The target is a bacterial DUF3990 domain-containing protein.

Target sequence: MQAAQSSLHPSPGGMMIVFHASTLVVNKPIIMNRFKTLDFGTGFYTTTNEEQAQDFARKTYLRRGRAGIPTVNVYEFDVKEARQHLEFLEFDSPDEAWLNFVVGNRRQGRSETCAANVIIGPVANDDVFETIALYEAGQIDEAAAIKKFKVKSLFNQILFCDDKALGHVHFVNSYTLEVSQ

Starting minibinder sequence: MKTREELLEEQMAQVERGFADPGASDDSLMYVVGDVFMAGYVYAKENGFSEEDIAEFDREFSRRLEELFRRR

This is the structural model for those sequences.
Amino acid sequence: MQAAQSSLHPSPGGMMIVFHASTLVVNKPIIMNRFKTLDFGTGFYTTTNEEQAQDFARKTYLRRGRAGIPTVNVYEFDVKEARQHLEFLEFDSPDEAWLNFVVGNRRQGRSETCAANVIIGPVANDDVFETIALYEAGQIDEAAAIKKFKVKSLFNQILFCDDKALGHVHFVNSYTLEVSQ
Amino acid sequence: MKTREELLEEQMAQVERGFADPGASDDSLMYVVGDVFMAGYVYAKENGFSEEDIAEFDREFSRRLEELFRRR
Repeated sequence: MQAAQSSLHPSPGGMMIVFHASTLVVNKPIIMNRFKTLDFGTGFYTTTNEEQAQDFARKTYLRRGRAGIPTVNVYEFDVKEARQHLEFLEFDSPDEAWLNFVVGNRRQGRSETCAANVIIGPVANDDVFETIALYEAGQIDEAAAIKKFKVKSLFNQILFCDDKALGHVHFVNSYTLEVSQ
Repeated sequence: MKTREELLEEQMAQVERGFADPGASDDSLMYVVGDVFMAGYVYAKENGFSEEDIAEFDREFSRRLEELFRRR
């Protein structure tokens, strides 16, 4: 089942704002093939939720041993034009289809039969990763995993899978976040 | 200015620090890896590394990353 496109609410001009959490300014996003085992596979990961991006930027900074500075990168995504030229794969919720896609990507990378240039679906947090790990280890079944996902607060992540998709993404600005003592 | 080798060692130290965290999942580590690699790539581009130097950086980073995952 394809995720519903109505989960995106662009402005009248067909543009929307997306955020990339980092420890540096990323004015020119790139696709790096070596990261094929992430949730949705290889690509440039963004979120539509600014507060989630802020949280990820701080967490990444801390996990890097306080290297760089927590940074939110802001982009405009020309979603209307992108839908005219690109293939979208969209998940409305963390259901069976979403879980199977994520687990497949984590084990083998994105399937070569997946034609999507843009993938949209629930963003994983550390609690979600833990649940997926339990499922992959056989400690809980699919139904139990999905039940756990549905009680969690999840936000949409938008993955730009290739350079064609990135052609519709335009850097706006960035800002840094204050770090605790 | 860092050399290619100095840049690689600095970035890999950050990755290895993350891999030493017993509570980190593979997925959370891959977000850190992506950010570390991006920082190195941006540094290389901004400081005039040749495309061949950047390609070698990419290959060495990937090789060492595979090694770290293999040892988990």

All structures and outcomes described here are computed predictions, and none has been checked by experiment.

## Trial 1: D35L

In the D35L variant, the bond with the target is predicted to be far weaker than in the starting design, which remains the current lead. Asp35, on the binder's second helix, hydrogen-bonds to the target's Ser22 and Thr23, rests against Thr60 and forms a salt bridge with Arg64. Leucine is similar in size but has no charge or hydrogen-bonding group, and the variant cannot be placed reliably on the target. This polar site appears to anchor the complex.

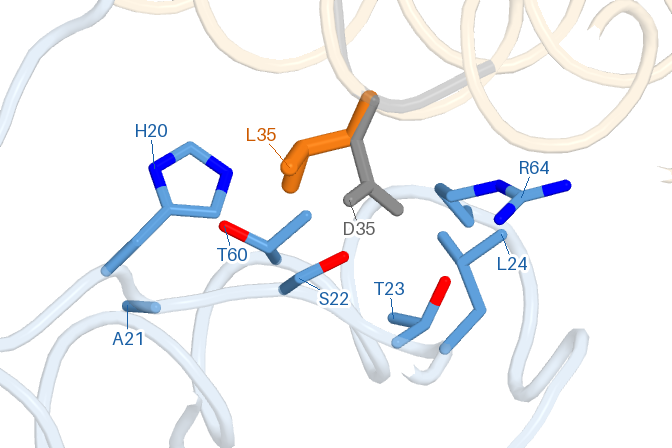
D35L laid onto the earlier pose, with the old side chain in gray, the new one in orange and target residues, including Ser22, Thr23 and Arg64, in blue. In every panel, a dashed line is a polar contact in that particular model; the text goes by what most predictions agree on, which may be fewer bonds.

## Trial 2: D27Y

The D27Y variant's predicted affinity probably stays level with the current lead, and the mutation is not kept. Asp27, early in the binder's second helix, forms a salt bridge with target Arg106 and touches Phe129, but also lies near the target's negatively charged Asp39. Tyrosine gives up both the attraction and the repulsion to lie against target Phe56, Val123 and Phe129. The gains and losses seem to cancel.

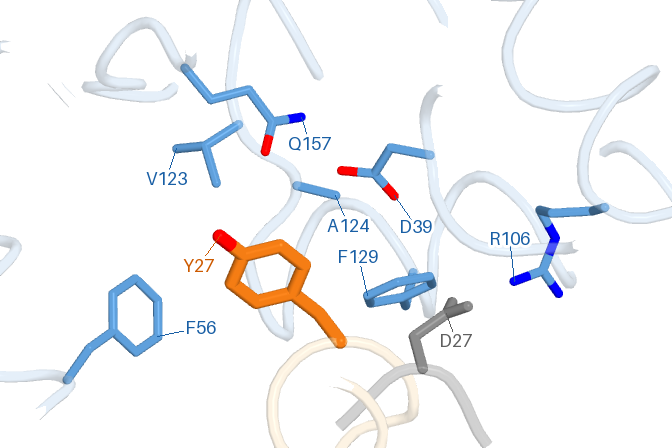
D27Y with target Asp39, Phe56, Arg106, Val123 and Phe129.

## Trial 3: Y31F

Following Y31F, the complex shows essentially unchanged binding in the prediction, so tyrosine stays. On the binder's second helix, Tyr31 contacts target Leu38 and Phe129 and hydrogen-bonds to Gln157. Phenylalanine, which lacks the hydroxyl, makes no consistent contact with the target. That this costs so little suggests that the tyrosine's contacts contribute little in this pose.

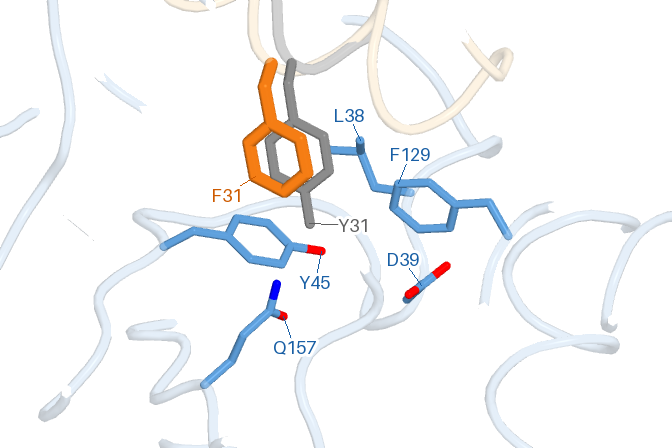
Y31F with target Leu38, Phe129 and Gln157.

## Trial 4: Q11K

In the Q11K variant, the modelled bond with the target is about as strong as in the current lead, which is retained. Gln11, on the binder's first helix, only grazes target Arg64. Lysine brings a like charge near that arginine, but a flexible side chain on the fringe of an interface can probably ease the repulsion by turning toward water.

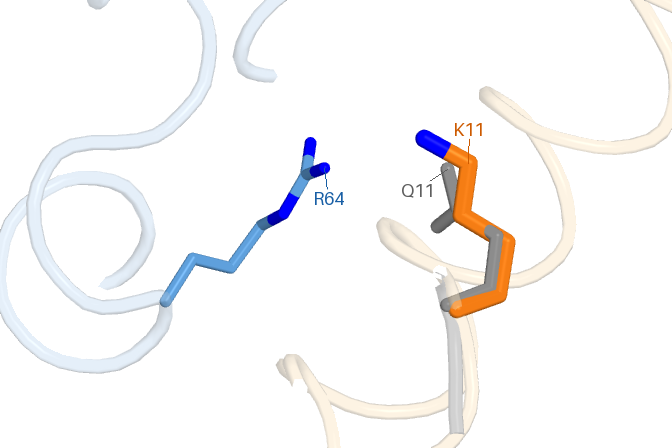
Q11K beside target Arg64.

## Trial 5: Q14V

The Q14V variant's computed affinity probably sinks below that of the current lead, so glutamine stays. Gln14, on the binder's first helix, hydrogen-bonds to target Arg64. Valine still touches the arginine but cannot accept a hydrogen bond with its side chain, a plausible cause of the decline. Binder Met38 also loses contact with target Met32.

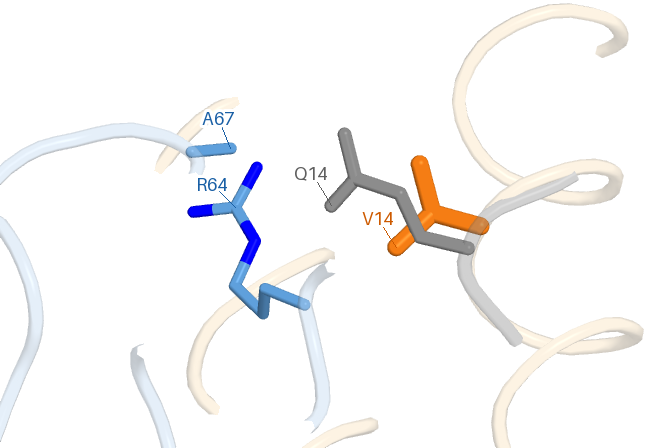
Q14V with target Arg64 and Ala67.

## Trial 6: D35A

Following D35A, the complex is predicted to show severely impaired binding, and the mutation is dropped. Alanine strips this second-helix position of the carboxylate that engages target Ser22, Thr23 and Arg64, and no dependable binding arrangement emerges. Since small alanine fares as badly as leucine, the likely problem is the missing polar chemistry more than crowding.

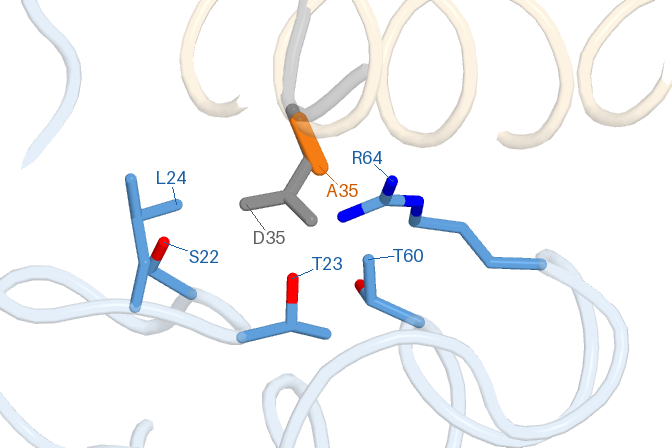
D35A laid onto the earlier pose, with target Ser22, Thr23, Thr60 and Arg64.

## Trial 7: G34Y

In the G34Y variant, the bond with the target is predicted to be far stronger, and this design becomes the current lead. Gly34, midway along the binder's second helix, has no side chain and hardly reaches target Met32 and Phe35. Tyrosine settles against target His20, Met32 and Phe44 and hydrogen-bonds to the backbone of Ile30. It seems to fill a vacant space that suits an aromatic ring with a polar tip.

The whole pose also shifts. Binder Asp21 gains a salt bridge with target Arg63, and binder Ser25 meets target Asn125 and Asp126, while binder Asp27 leaves target Arg106 and Phe129. Some of the benefit may come from this repositioning.

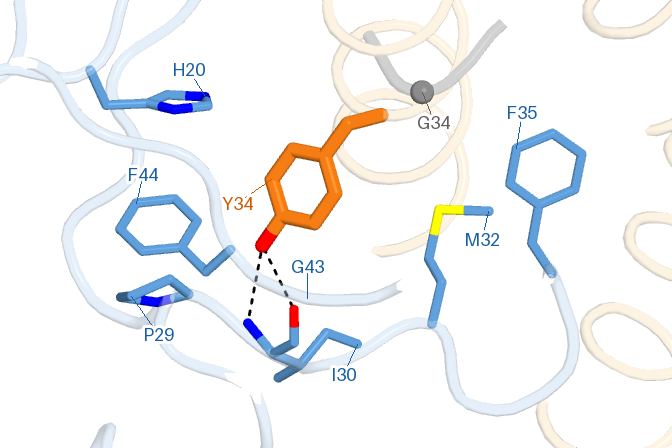
G34Y with target His20, Ile30, Met32 and Phe44.

## Trial 8: V36S

The V36S variant's predicted affinity probably rises above that of the current lead, and the mutation is carried forward with G34Y. Val36, on the binder's second helix, leans on target Arg64, whereas serine hydrogen-bonds to it. Binder Gln11 also gains a hydrogen bond to that arginine, and binder Gln14 now nestles against it. As with Q14V, the target's Arg64 appears to prefer a polar partner to valine.

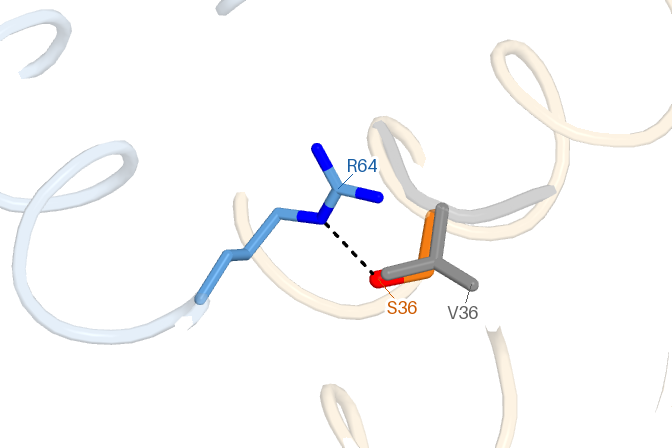
V36S beside target Arg64.

## Trial 9: A39T

Following A39T, the complex shows about the same computed binding, and the current lead stands. Ala39, on the binder's second helix, only brushes target Leu24 and Arg64, and threonine adds just a faint contact with Thr23. Elsewhere, new packing with target Met32 and Phe35 may offset the loss of the hydrogen bond between binder Asp35 and target Ser22.

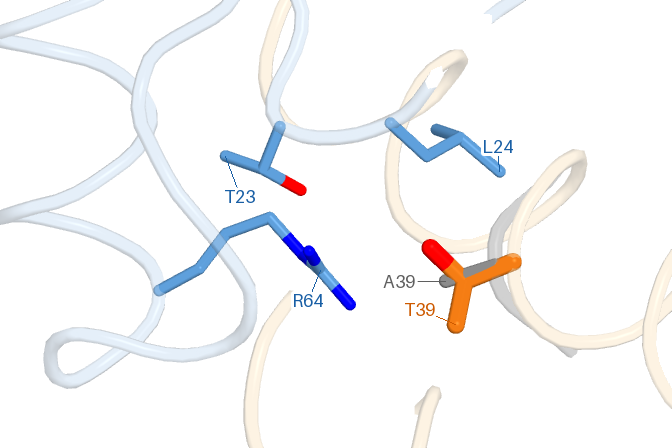
A39T with target Thr23, Leu24 and Arg64.

## Trial 10: L65A

In the L65A variant, the bond with the target is expected to be stronger, making G34Y/V36S/L65A the current lead. Position 65, on the binder's third helix, contacts target Phe35 as either leucine or alanine, so the local contact does not explain the gain.

Farther away, binder Gly18 and Asp58 gain hydrogen bonds to the backbones of target Arg63 and Asn33, respectively. Binder Val33 takes over from Tyr34 against target Met32, while binder Ala24 and Ser28 release target Arg63. The smaller side chain may let the helices seat themselves differently.

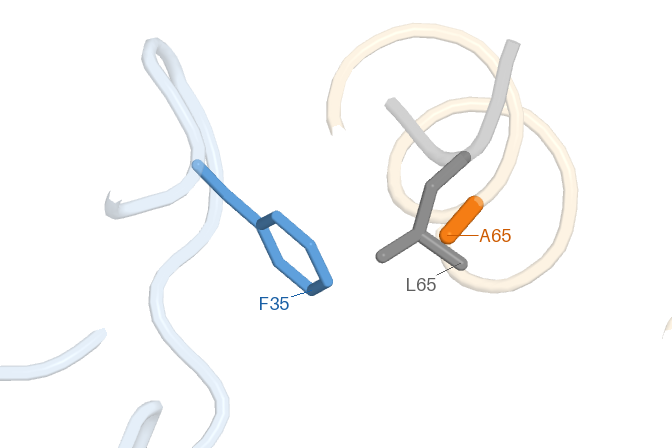
L65A beside target Phe35.

## Trial 11: A24F

The A24F variant's modelled affinity probably sinks far below that of the current lead, so alanine stays. Ala24 lies in the loop between the binder's first two helices, just within reach of target Arg63, Asp126 and Phe129. Phenylalanine presses against Arg63, but that arginine loses its backbone hydrogen bond with binder Gly18 and its salt bridge with binder Asp21. The ring appears to displace interactions worth more than those gained.

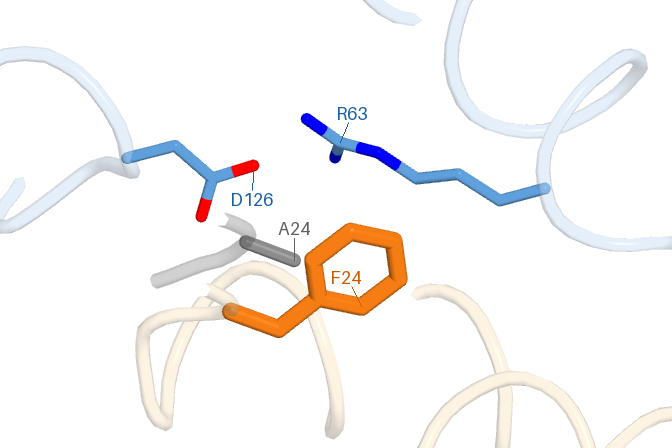
A24F with target Arg63 and Asp126.

## Trial 12: M38E

Following M38E, the complex shows greatly impaired binding in the prediction, and the mutation is set aside. Met38, on the binder's second helix, lies loosely along a largely nonpolar stretch that includes target Leu24, Val26, Pro29 and Ile30. Glutamate hydrogen-bonds to target His20, but this probably cannot repay the cost of drawing a charge out of water into such surroundings. Binder Ser25 also loses contacts with target Ala124, Asn125 and Asp126.

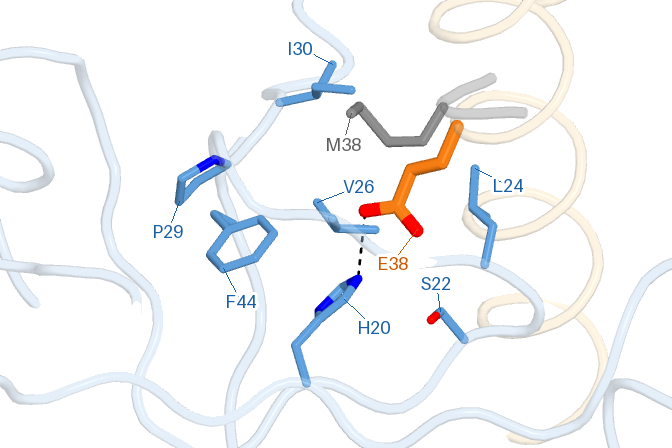
M38E with target His20, Leu24, Val26 and Ile30.

## Trial 13: P22W

In the P22W variant, the predicted bond with the target is weaker than in the current lead, which is kept. Pro22, in the binder's first loop, scarcely meets target Phe129. Tryptophan lies against target Arg63 instead, and the links from binder Gly18 and Asp21 to that arginine disappear, as they do with A24F. Binder Asp26 gains a salt bridge to it but also approaches the like charge of target Asp126. Added bulk and the loss of proline's rigidity may both disturb the loop.

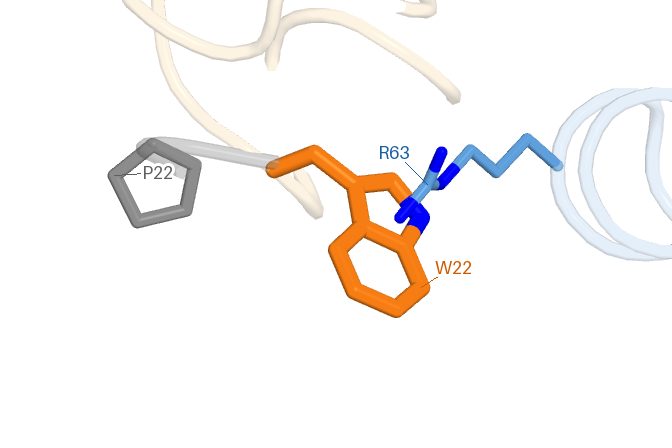
P22W beside target Arg63.

## Trial 14: V33Y

The V33Y variant's computed affinity probably falls below that of the current lead, so valine stays. Both side chains contact target Met32 from the binder's second helix. With tyrosine, however, binder Asp58 loses its hold on target Asn33, and binder Ala65 parts from target Phe35. The larger ring may push the third helix away from this target loop.

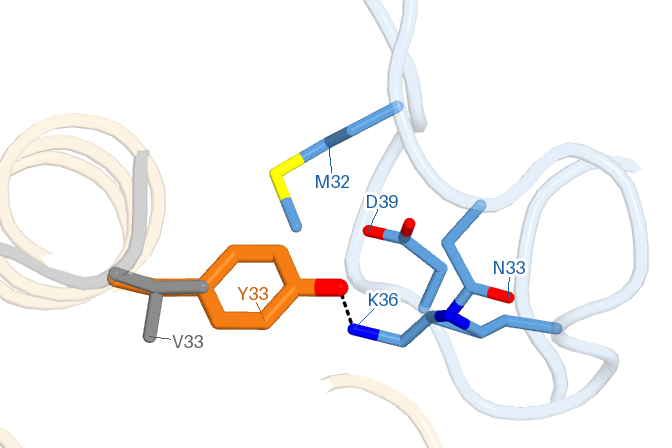
V33Y with target Met32, Asn33, Lys36 and Asp39.

## Trial 15: F37V

Following F37V, the complex is predicted to show impaired binding, and the mutation is not kept. Phe37, on the binder's second helix, spans target Ile30 and Met32. Valine reaches only Met32, and binder Val42 also loses contact with target Leu24. This nonpolar patch seems to need a side chain large enough to cover it.

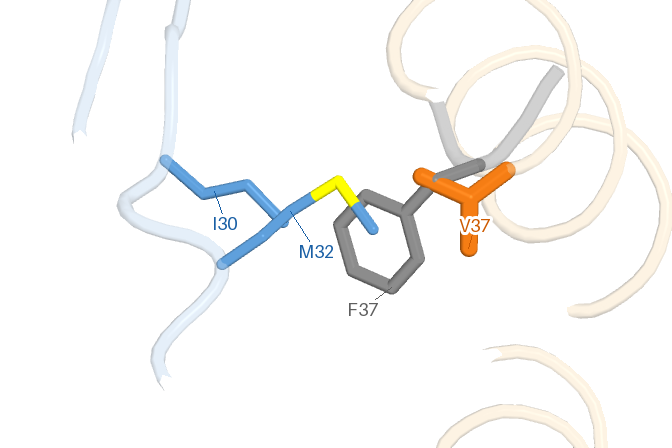
F37V with target Ile30 and Met32.

## Trial 16: A24W

In the A24W variant, the modelled bond with the target is far weaker than in the current lead, which again stands. Where the binder's loop alanine makes only glancing contact, tryptophan lies against target Arg63, and binder Gly18 and Asp21 lose their interactions with that residue. Two different aromatics now give the same pattern, strengthening the inference that position 24 needs to stay small.

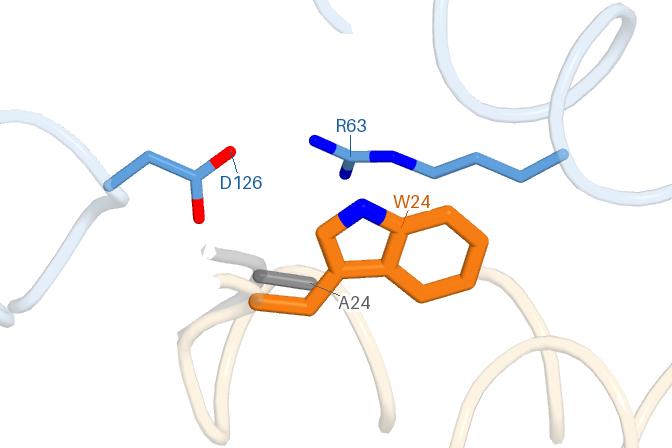
A24W with target Arg63 and Asp126.

## Trial 17: Y31P

The Y31P variant's predicted affinity probably drops far below that of the current lead, so tyrosine is retained. In the present pose, binder Tyr31 sits among target His20, Ala21, Tyr45 and Phe56 and hydrogen-bonds to the backbone of Tyr45. Proline touches only target Thr60, and binder Asp35 loses its salt bridge with target Arg64.

Proline removes the ring and probably also distorts the second helix, because it lacks a backbone amide hydrogen. Y31F, which is tolerated in the earlier pose, keeps both ring and backbone, so neither trial establishes how much the hydroxyl matters here.

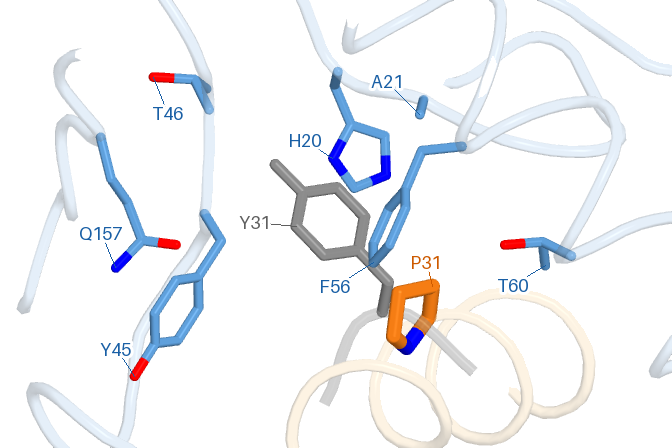
Y31P with target His20, Ala21, Tyr45, Phe56 and Thr60.

## Trial 18: D35L

Following D35L, now made in G34Y/V36S/L65A, the complex shows severely impaired computed binding, and the mutation is discarded. In the current lead, binder Asp35 still hydrogen-bonds to target Thr23, pairs with Arg64 and touches Ser22 and Thr60. With leucine, the binder's placement is again uncertain. The gains elsewhere apparently cannot replace this second-helix anchor.

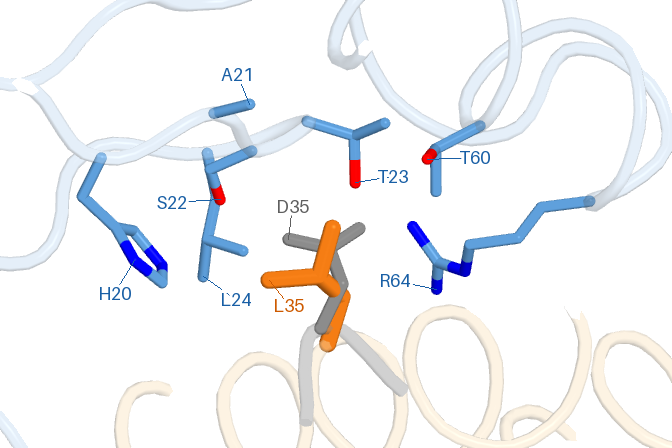
D35L laid onto the current lead's pose, with target Ser22, Thr23, Thr60 and Arg64.

## What the predictions favor

The best design overall is G34Y/V36S/L65A. It is predicted to bind far better than the starting design, and its interface is modelled with confidence.

Final sequence: MKTREELLEEQMAQVERGFADPGASDDSLMYVVYDSFMAGYVYAKENGFSEEDIAEFDREFSRRAEELFRRR

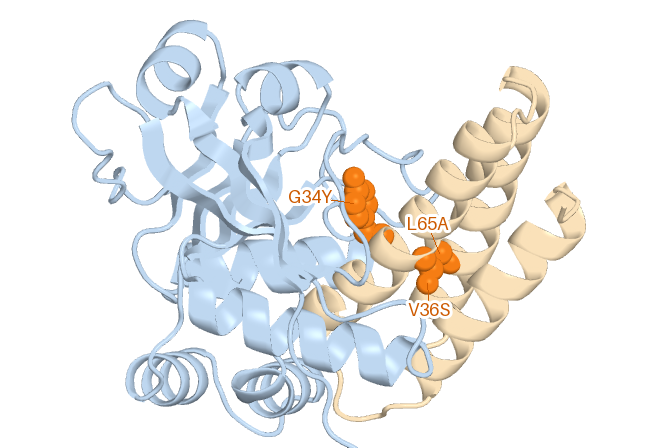
The whole final complex, with the target in pale blue, the binder in pale orange and the side chains that differ from the start as orange spheres.

The predictions favor an interface carried by the binder's second helix. Aspartate at position 35 serves the polar site around target Thr23 and Arg64, supported by hydrogen-bonding side chains at binder positions 14 and 36. Tyrosine at 34 fits against target His20 and Phe44, an aromatic ring at 31 lies against target Tyr45 and Phe56, and a large nonpolar residue at 37 covers target Ile30 and Met32.

Around this core, the predictions favor compact side chains on the binder: alanine at 24 and 65, and valine over tyrosine at 33. Binder positions 11, 27 and 39 each tolerate the one substitution tried, although 11 and 27 are tested only before the pose shifts.

The changes to avoid, according to the predictions, are a nonpolar residue at binder position 35, a negative charge at 38, proline at 31, and bulky aromatics at 22 or 24, where a new contact with target Arg63 comes at the expense of the polar interactions already holding it.